Designing a minibinder for the flagellar motor protein MotS

The surface that this binder covers on MotS, a flagellar motor protein from Bacillaceae, consists mostly of loops, along with a short stretch of helix. The binder is a helical miniprotein of 71 residues. Every structure and binding effect described here, however plausible, is computed rather than measured.

Target sequence: MQPDQTSIEKKNISPSDTKKQEDQQDQLLKKVNTYIKDNHLKAQMTAKRDERGVVLVLQEAVLFDTGEAKVLKNAETLLHQIAVLLQTIPNDIQVEGHTDSRNISTYRYPSNWELSAARASGVIQYFTSKEKLPSKRFIAVGYADTKPVKDNKTNEHMKENRRVEIVIKKSKTTSSHHHHHH

Starting binder: MSEELKKELDEFLKAAEKLAETGDFEAFFENGDDVYKKLDREADENNEDYTAEFEALNEAMKNGRELEESR

Structure prediction before any mutation:
């Protein structure tokens, strides 16, 4: 007898719930793009939407010196503006570090893994320590060079791969009580 | 690659060979990091492939780290 089979039943997601989630993601992307436009941030970041949620993309040079993971002083204004946006939404946030394909071995960062992970955690430290965003909202991920957006054949393409992605994760599908957060 | 940067890289690699003798780990790693930043900047500015130079630098830094850990 297998009494546990009834507890493993897979929930079906209704077509109505899927469309509602997609509409929420479209509205979030529009909100984010409007925020970027209104605050004149297009030179510093872009936004996109994919299966993870709404993604903010910032090139390395916006946030860090070459080979470093300490957030630049002059990047704190941008991160503050991002934190203001994040305060207006309840979503969990995943910060991802990405490198180009050149292997790095600096004293502090022996590989692209350490560098990318440290960059993700450095951004989160800014948000939680300086902007007081709740720590429980955040996950840090280091991808090294495993998730390129361009091939690594030119220096320009490698610059595009050296980036931080701030993923505004999809909300869980829940009851209507979540719709009244302001 | 500029002749100055070639010389700096060569001098760094020679210092790596002597690191066990000198024991100047902090100065060694600071110099290695500086050479890394210069290589990265010049590769970008010249749109050139310095893969061999980066590999030599990275190997020397790895070996220096292993040596420091063994003391």
């Amino acid at each position: 007898m297998q009494p546990d089979q009834t507890s493993i039943e897979k929930k079906n997601i209704s077509p109505s719930d899927t469309k509602k989630q997609e509409d929420q993601q479209d509205q979030l992307l529009k909100k984010v793009n409007t925020y970027i436009k209104d605050n004149h941030l297009k030179a510093q970041m872009t936004a996109k939407r994919d299966e993870r949620g709404v993604v903010l993309v910032l090139q390395e040079a916006v946030l860090f010196d070459t080979g470093e993971a300490k957030v630049l002083k002059n990047a704190e204004t941008l991160l503050h503006q991002i934190a203001v946006l994040l305060q207006t939404i309840p979503n969990d946030i995943q910060v991802e570090g990405h490198t180009d394909s050149r292997n790095i071995s600096t004293y502090r960062y022996p590989s692209n893994w350490e560098l990318s992970a440290a960059r993700a955690s450095g951004v989160i430290q800014y948000f939680t320590s300086k902007e007081k965003l709740p720590s429980k909202r955040f996950i840090a991920v280091g991808y090294a060079d495993t998730k390129p957006v361009k091939d690594n054949k030119t220096n320009e393409h490698m610059k595009e791969n050296r980036r931080v992605e701030i993923v505004i994760k999809k909300s869980k599908t829940t009851s209507s009580h979540h719709h009244h957060h302001h | 690659m500029s002749e100055e940067l070639k010389k700096e890289l060569d001098e760094f690699l020679k210092a790596a060979e002597k690191l066990a003798e000198t024991g100047d780990f902090e100065a060694f790693f600071e110099n290695g990091d500086d050479v890394y930043k210069k290589l990265d900047r010049e590769a970008d500015e010249n749109n050139e492939d310095y893969t061999a130079e980066f590999e030599a630098l990275n190997e020397a830094m790895k070996n220096g780290r292993e040596l420091e850990e063994s003391r």

Each candidate is made from the parent, meaning the best design so far, and compared with it. Edits are always to the binder.

Problem: Is Thr51Tyr, in helix 3, predicted to strengthen the binder's hold on the target?

Solution: Yes, and this candidate becomes the parent. The starting design has no reliable placement on MotS, so the threonine's contacts are unknown. The tyrosine hydrogen-bonds to target Ser101 and rests against Arg102 and Met158. Its broad ring and polar tip probably supply an anchor that the shorter threonine cannot.

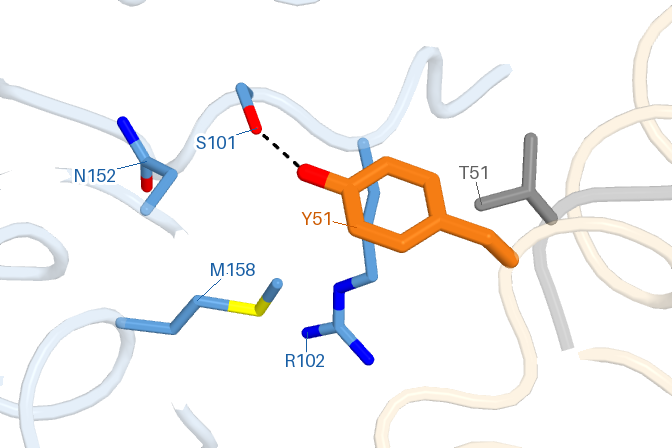
Thr51Tyr, with the old side chain in gray, the new one in orange, and target Ser101, Arg102, Asn152 and Met158 in blue. Dashes in these pictures mark polar contacts in a single prediction; the text follows the consensus of the predictions, so the two can differ.

Problem: Would Lys37His, in helix 2, help or hurt the modelled interaction?

Solution: Hurt, so the lysine stays. It lies against target Glu68 and forms a salt bridge with it, whereas the histidine candidate cannot be placed with confidence. Histidine is shorter and mostly uncharged, which likely costs it that pairing.

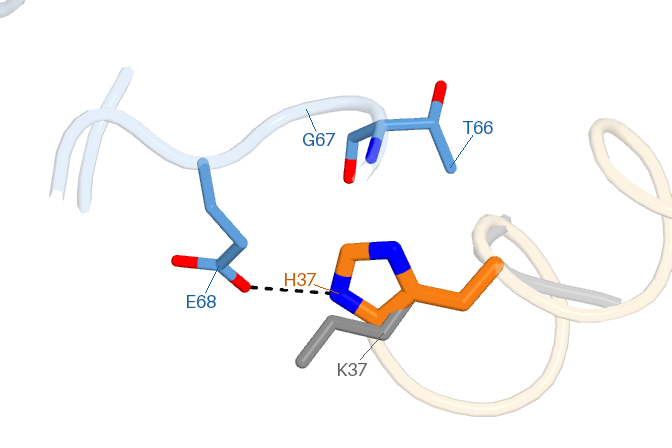
Lys37His beside target Thr66, Gly67 and Glu68.

Problem: Is Asp40Ala, in helix 2, expected to raise or lower affinity?

Solution: It is expected to raise it, and the edit is kept. The aspartate hydrogen-bonds to target Thr66 and pairs with Arg102, but also sits near the like charge of target Glu60. Alanine only grazes Thr66 and Arg102. Binder Asp44 trades its salt bridge with target Lys159 for bridges with Arg102 and Arg162, binder Asn47 meets target Asn155, and binder Tyr36 leaves target Thr66 and Gly67. Relieving the repulsion and freeing Arg102 for a new partner may outweigh the losses.

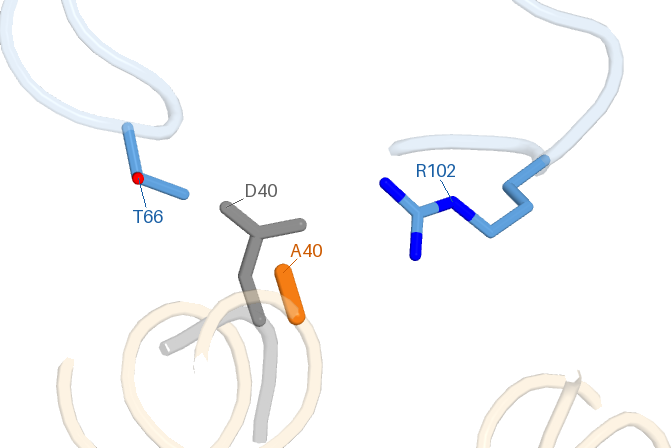
Asp40Ala with target Thr66 and Arg102.

Problem: Does Arg65Lys, in helix 3, enhance predicted binding?

Solution: No, it reduces it, and the parent stands. Arginine hydrogen-bonds to target Ser105 and the backbone of Thr106 and Tyr107, while leaning on Tyr107 and Pro110. Lysine keeps only the bond to Thr106. Both are positive, so arginine's flat, hydrogen-bonding guanidinium group seems to make the difference.

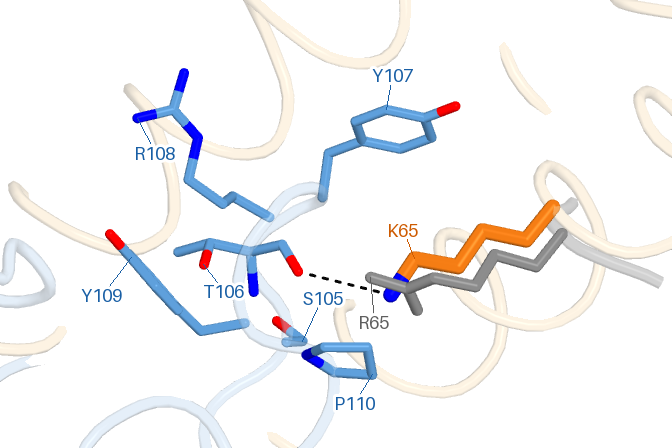
Arg65Lys along the target stretch from Ser105 to Pro110.

Problem: Does Asp44Tyr, in helix 2, tighten the binder's computed grip?

Solution: No, predicted binding gets much weaker, and the edit is dropped. The aspartate forms salt bridges with target Arg102 and Arg162. With tyrosine, no dependable binding position emerges. A bulky, neutral ring presumably suits this positive patch poorly.

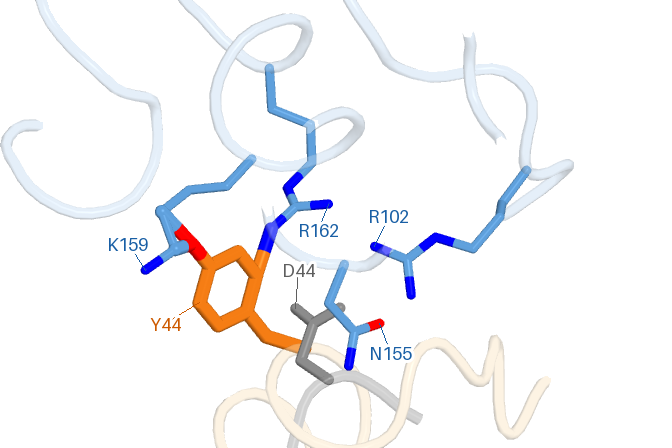
Asp44Tyr among target Arg102, Asn155, Lys159 and Arg162.

Problem: Would Arg65Gly, in helix 3, help or hurt the predicted interaction?

Solution: Hurt, and arginine remains. Glycine makes no lasting contact with the target loop that arginine holds at Ser105, Thr106, Tyr107 and Pro110. Binder Tyr51 and Glu55 gain contacts, but binder Asp44 loses target Arg102 and binder Asn47 loses target Asn155. Together with the lysine result, this suggests that the loop needs both arginine's reach and its bonding pattern.

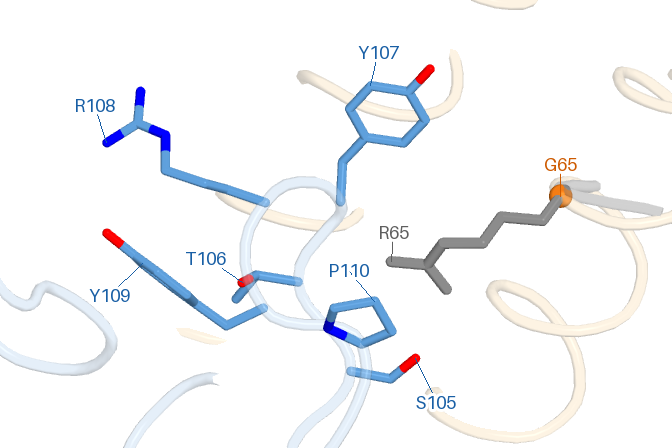
Arg65Gly next to target residues Ser105 through Pro110.

Problem: Is Leu57Tyr, in helix 3, expected to enhance or reduce affinity?

Solution: It is expected to enhance it, giving a new parent. Leucine has no consistent contact with the target, while tyrosine brushes target Ser105 and Thr106. Binder Asp33 settles against target Tyr107, and binder Arg65 gives up its packing there while gaining a bond to the target's Ser105 backbone. The direct contact is light, so these neighbouring adjustments may share in the gain.

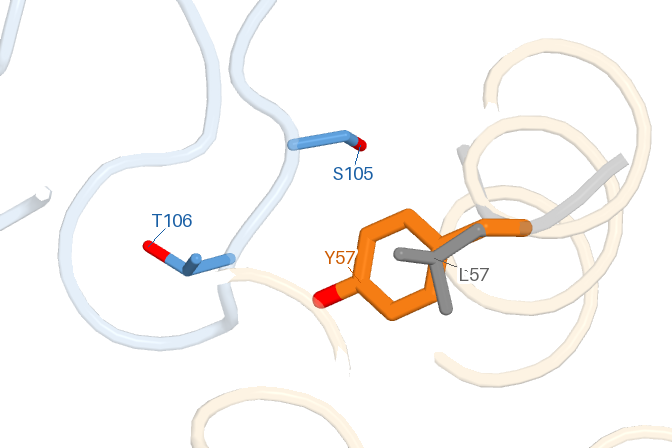
Leu57Tyr with target Ser105 and Thr106.

Problem: Does Met61Gln, in helix 3, improve modelled binding?

Solution: No, it reduces it sharply, so methionine is retained. That side chain nestles against target Ser105, Thr106 and Tyr107, whereas the glutamine candidate finds no convincing fit. The two are similar in length, which suggests that this spot prefers a nonpolar surface to an amide.

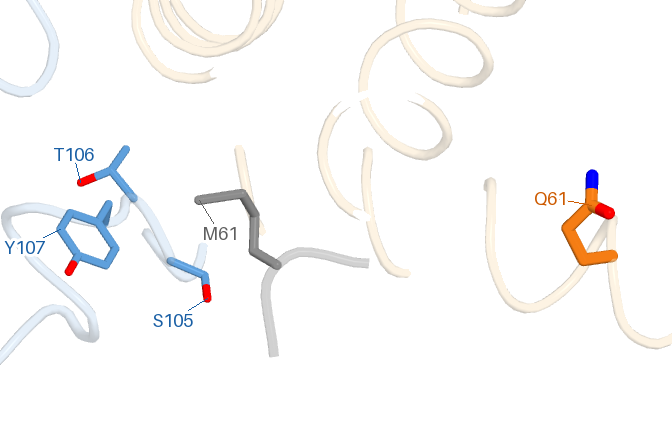
Met61Gln, with the candidate laid onto the parent's pose, beside target Ser105, Thr106 and Tyr107.

Problem: Are Phe29Leu, Arg41Tyr and Asp44Glu, made together in helix 2, predicted to strengthen binding?

Solution: No, they are predicted to weaken it greatly, and none is kept. In the parent, Phe29 rests on target Tyr107 and binder Arg41 on target Thr66. Binder Asp44 bridges to target Arg102 and Arg162, hydrogen-bonds to Asn155 and lies against Lys159. The candidate has no reliable placement, and because every edit alters a contacting residue, the blame cannot be assigned to one.

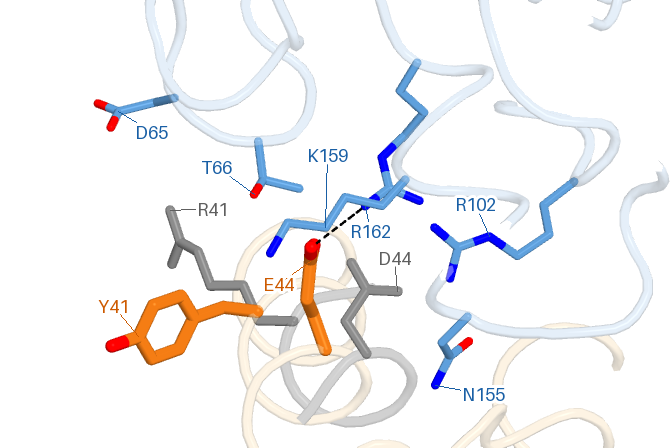
Asp44Glu and Arg41Tyr with target Asp65, Thr66, Arg102, Asn155, Lys159 and Arg162.

Problem: Would Ala43Gly and Asn46Gly in helix 2, combined with Asn58Ala in helix 3, help or hurt?

Solution: They are predicted to help, and all are carried forward. Position 43 keeps its backbone hydrogen bond to target Asn155, and position 46 has no stable target contact either way. Asn58 bonds to the target's Asn103 backbone and presses on Ser105, while alanine merely skims both. Binder Tyr51 gains a bond to target Ser101 and packing against Ser101 and Arg102. In exchange, binder Asp33 and Met61 lose their packing on target Tyr107, and binder Arg65 its bond to target Thr106. Smaller residues may let the binder settle differently, but no single edit can be credited.

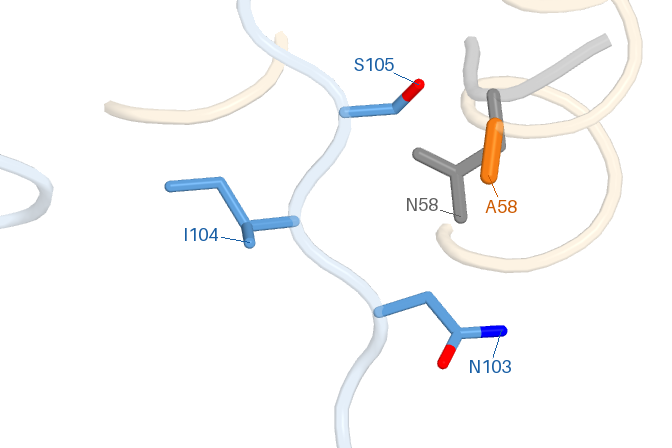
Asn58Ala facing target Asn103, Ile104 and Ser105.

Problem: Is Glu3Pro, in helix 1, expected to increase or decrease affinity?

Solution: Neither, really, and the parent is unchanged. Neither residue holds a contact with the target. Proline often disrupts helices, but is probably tolerated this close to the start of one.

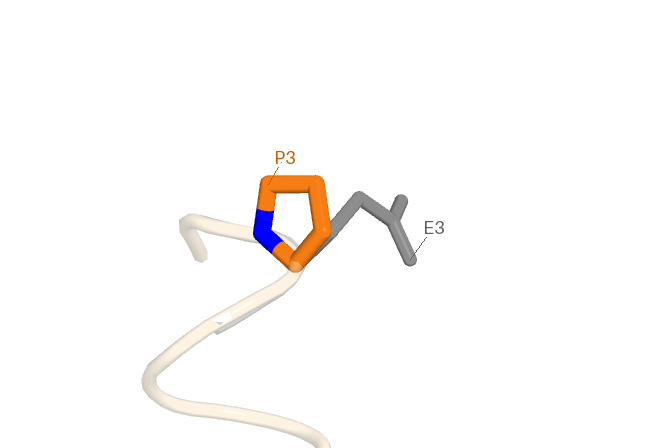
Glu3Pro, with no target residue close enough to be drawn.

Problem: Do Glu30Lys in helix 2 and Glu55Asp in helix 3 together enhance computed binding?

Solution: Yes, and both pass into the parent. Position 30 has no lasting target contact before or after, and aspartate at 55 hydrogen-bonds to target Asn103 just as glutamate does. Binder Tyr51 loses its bond to target Ser101. These contacts neither explain the gain nor show which edit causes it.

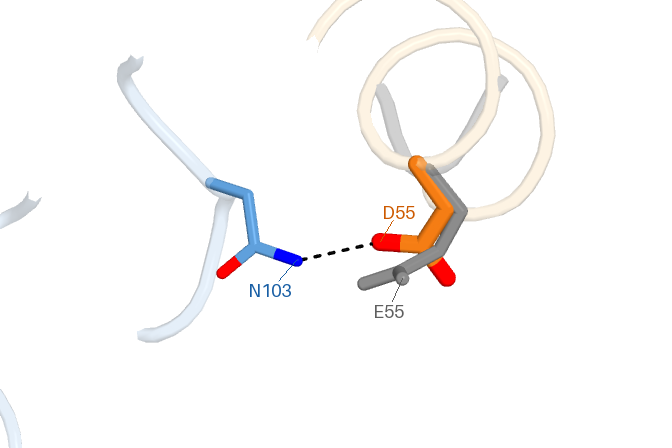
Glu55Asp beside target Asn103.

Problem: Does Tyr57Lys, in helix 3, strengthen the predicted hold on MotS?

Solution: No, it becomes far weaker, and tyrosine stays. In this parent the tyrosine lies against target Ser105 and hydrogen-bonds to the backbone of Ser105 and Thr106. The lysine candidate cannot be positioned reliably. Since leucine also does less well, a ring bearing a hydroxyl appears to be the useful combination.

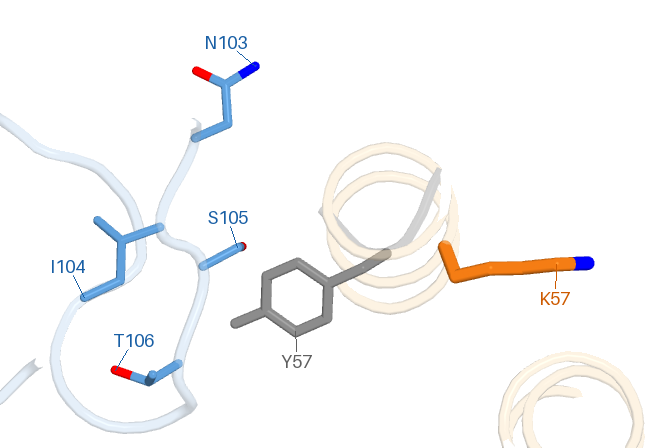
Tyr57Lys, with the candidate laid onto the parent's pose, near target Asn103 through Thr106.

Problem: Would Tyr36Trp, in helix 2, help or hurt the modelled interaction?

Solution: Hurt, so the edit is set aside. Tyrosine sits against target Gly67, Ile104 and Thr106. Tryptophan keeps these partners, reaches Thr66 and bonds to the Asn103 backbone, while binder Asp44 slips off target Lys159. The contacts give no clear cause, though the larger ring may strain the fit. Extra contacts do not guarantee a better design.

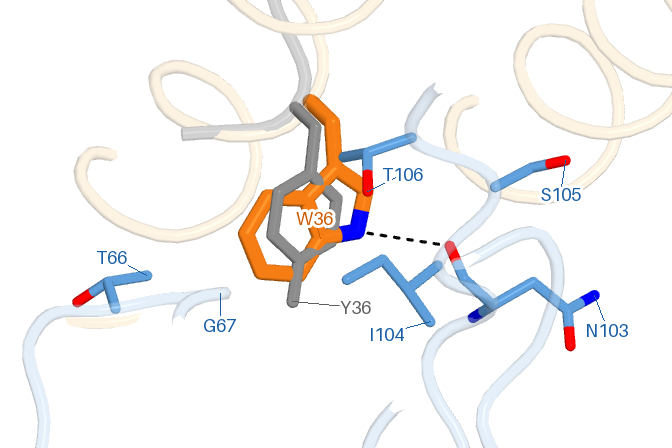
Tyr36Trp with target Thr66, Gly67 and Asn103 through Thr106.

Problem: Is Asp49Ala, in the loop between helices 2 and 3, expected to enhance or reduce affinity?

Solution: It is expected to reduce it greatly, and aspartate is kept. The aspartate only brushes target Arg102, Asn155 and Met158, and alanine keeps no regular contact. Yet the binder shifts: its Gly43 and Asp44 lose their hydrogen bonds to target Asn155, and Asp44 also leaves target Lys159. Binder Asp49 may shape its own loop or complement the positive charge nearby.

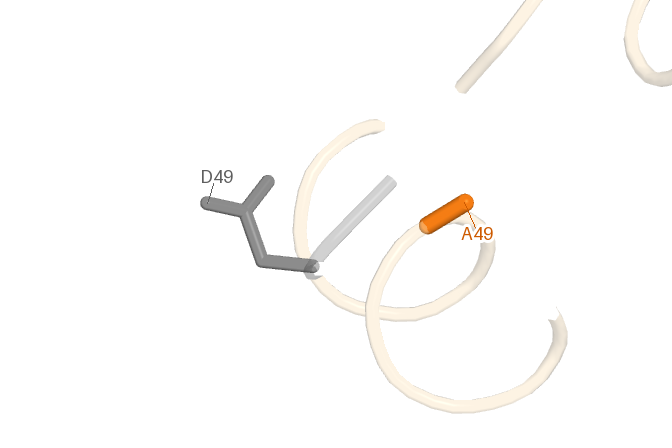
Asp49Ala, with the parent laid onto the new pose and no target residue close enough to be drawn.

The best design overall carries Glu30Lys, Asp40Ala, Ala43Gly, Asn46Gly, Thr51Tyr, Glu55Asp, Leu57Tyr and Asn58Ala. It is predicted to bind far better than the start, and its interface is modelled with confidence.

Final binder: MSEELKKELDEFLKAAEKLAETGDFEAFFKNGDDVYKKLAREGDEGNEDYYAEFDAYAEAMKNGRELEESR

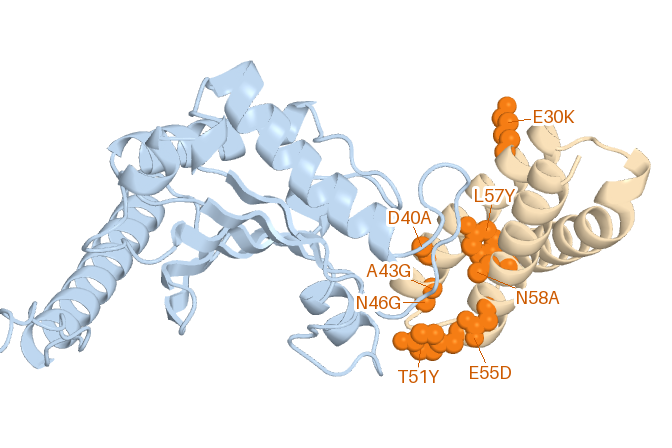
The final complex, with the target in pale blue, the binder in pale orange and side chains that differ from the start as orange spheres.

On binder helix 2, the predictions favor complementary charges: Asp44 facing target Arg102 and Arg162, and Lys37 facing target Glu68. They prefer a small, neutral alanine at 40, and tyrosine at 36 against target Gly67, Ile104 and Thr106. Binder Phe29 and Asp33 also engage target Tyr107, though neither is tested alone. In the binder's connecting loop, Asp49 is favored despite its faint contacts.

On helix 3, the predictions favor side chains that fit the target loop from Ser101 to Pro110. Binder Tyr51 and Tyr57 combine ring packing with hydrogen bonds to the target backbone, Met61 supplies a nonpolar surface, and Arg65 bonds to target Ser105 while resting on Pro110. The changes they disfavor are a bulky neutral residue at 44, an acid at 40, histidine at 37, a larger ring at 36, alanine at 49, lysine at 57, an amide at 61, and lysine or glycine at 65.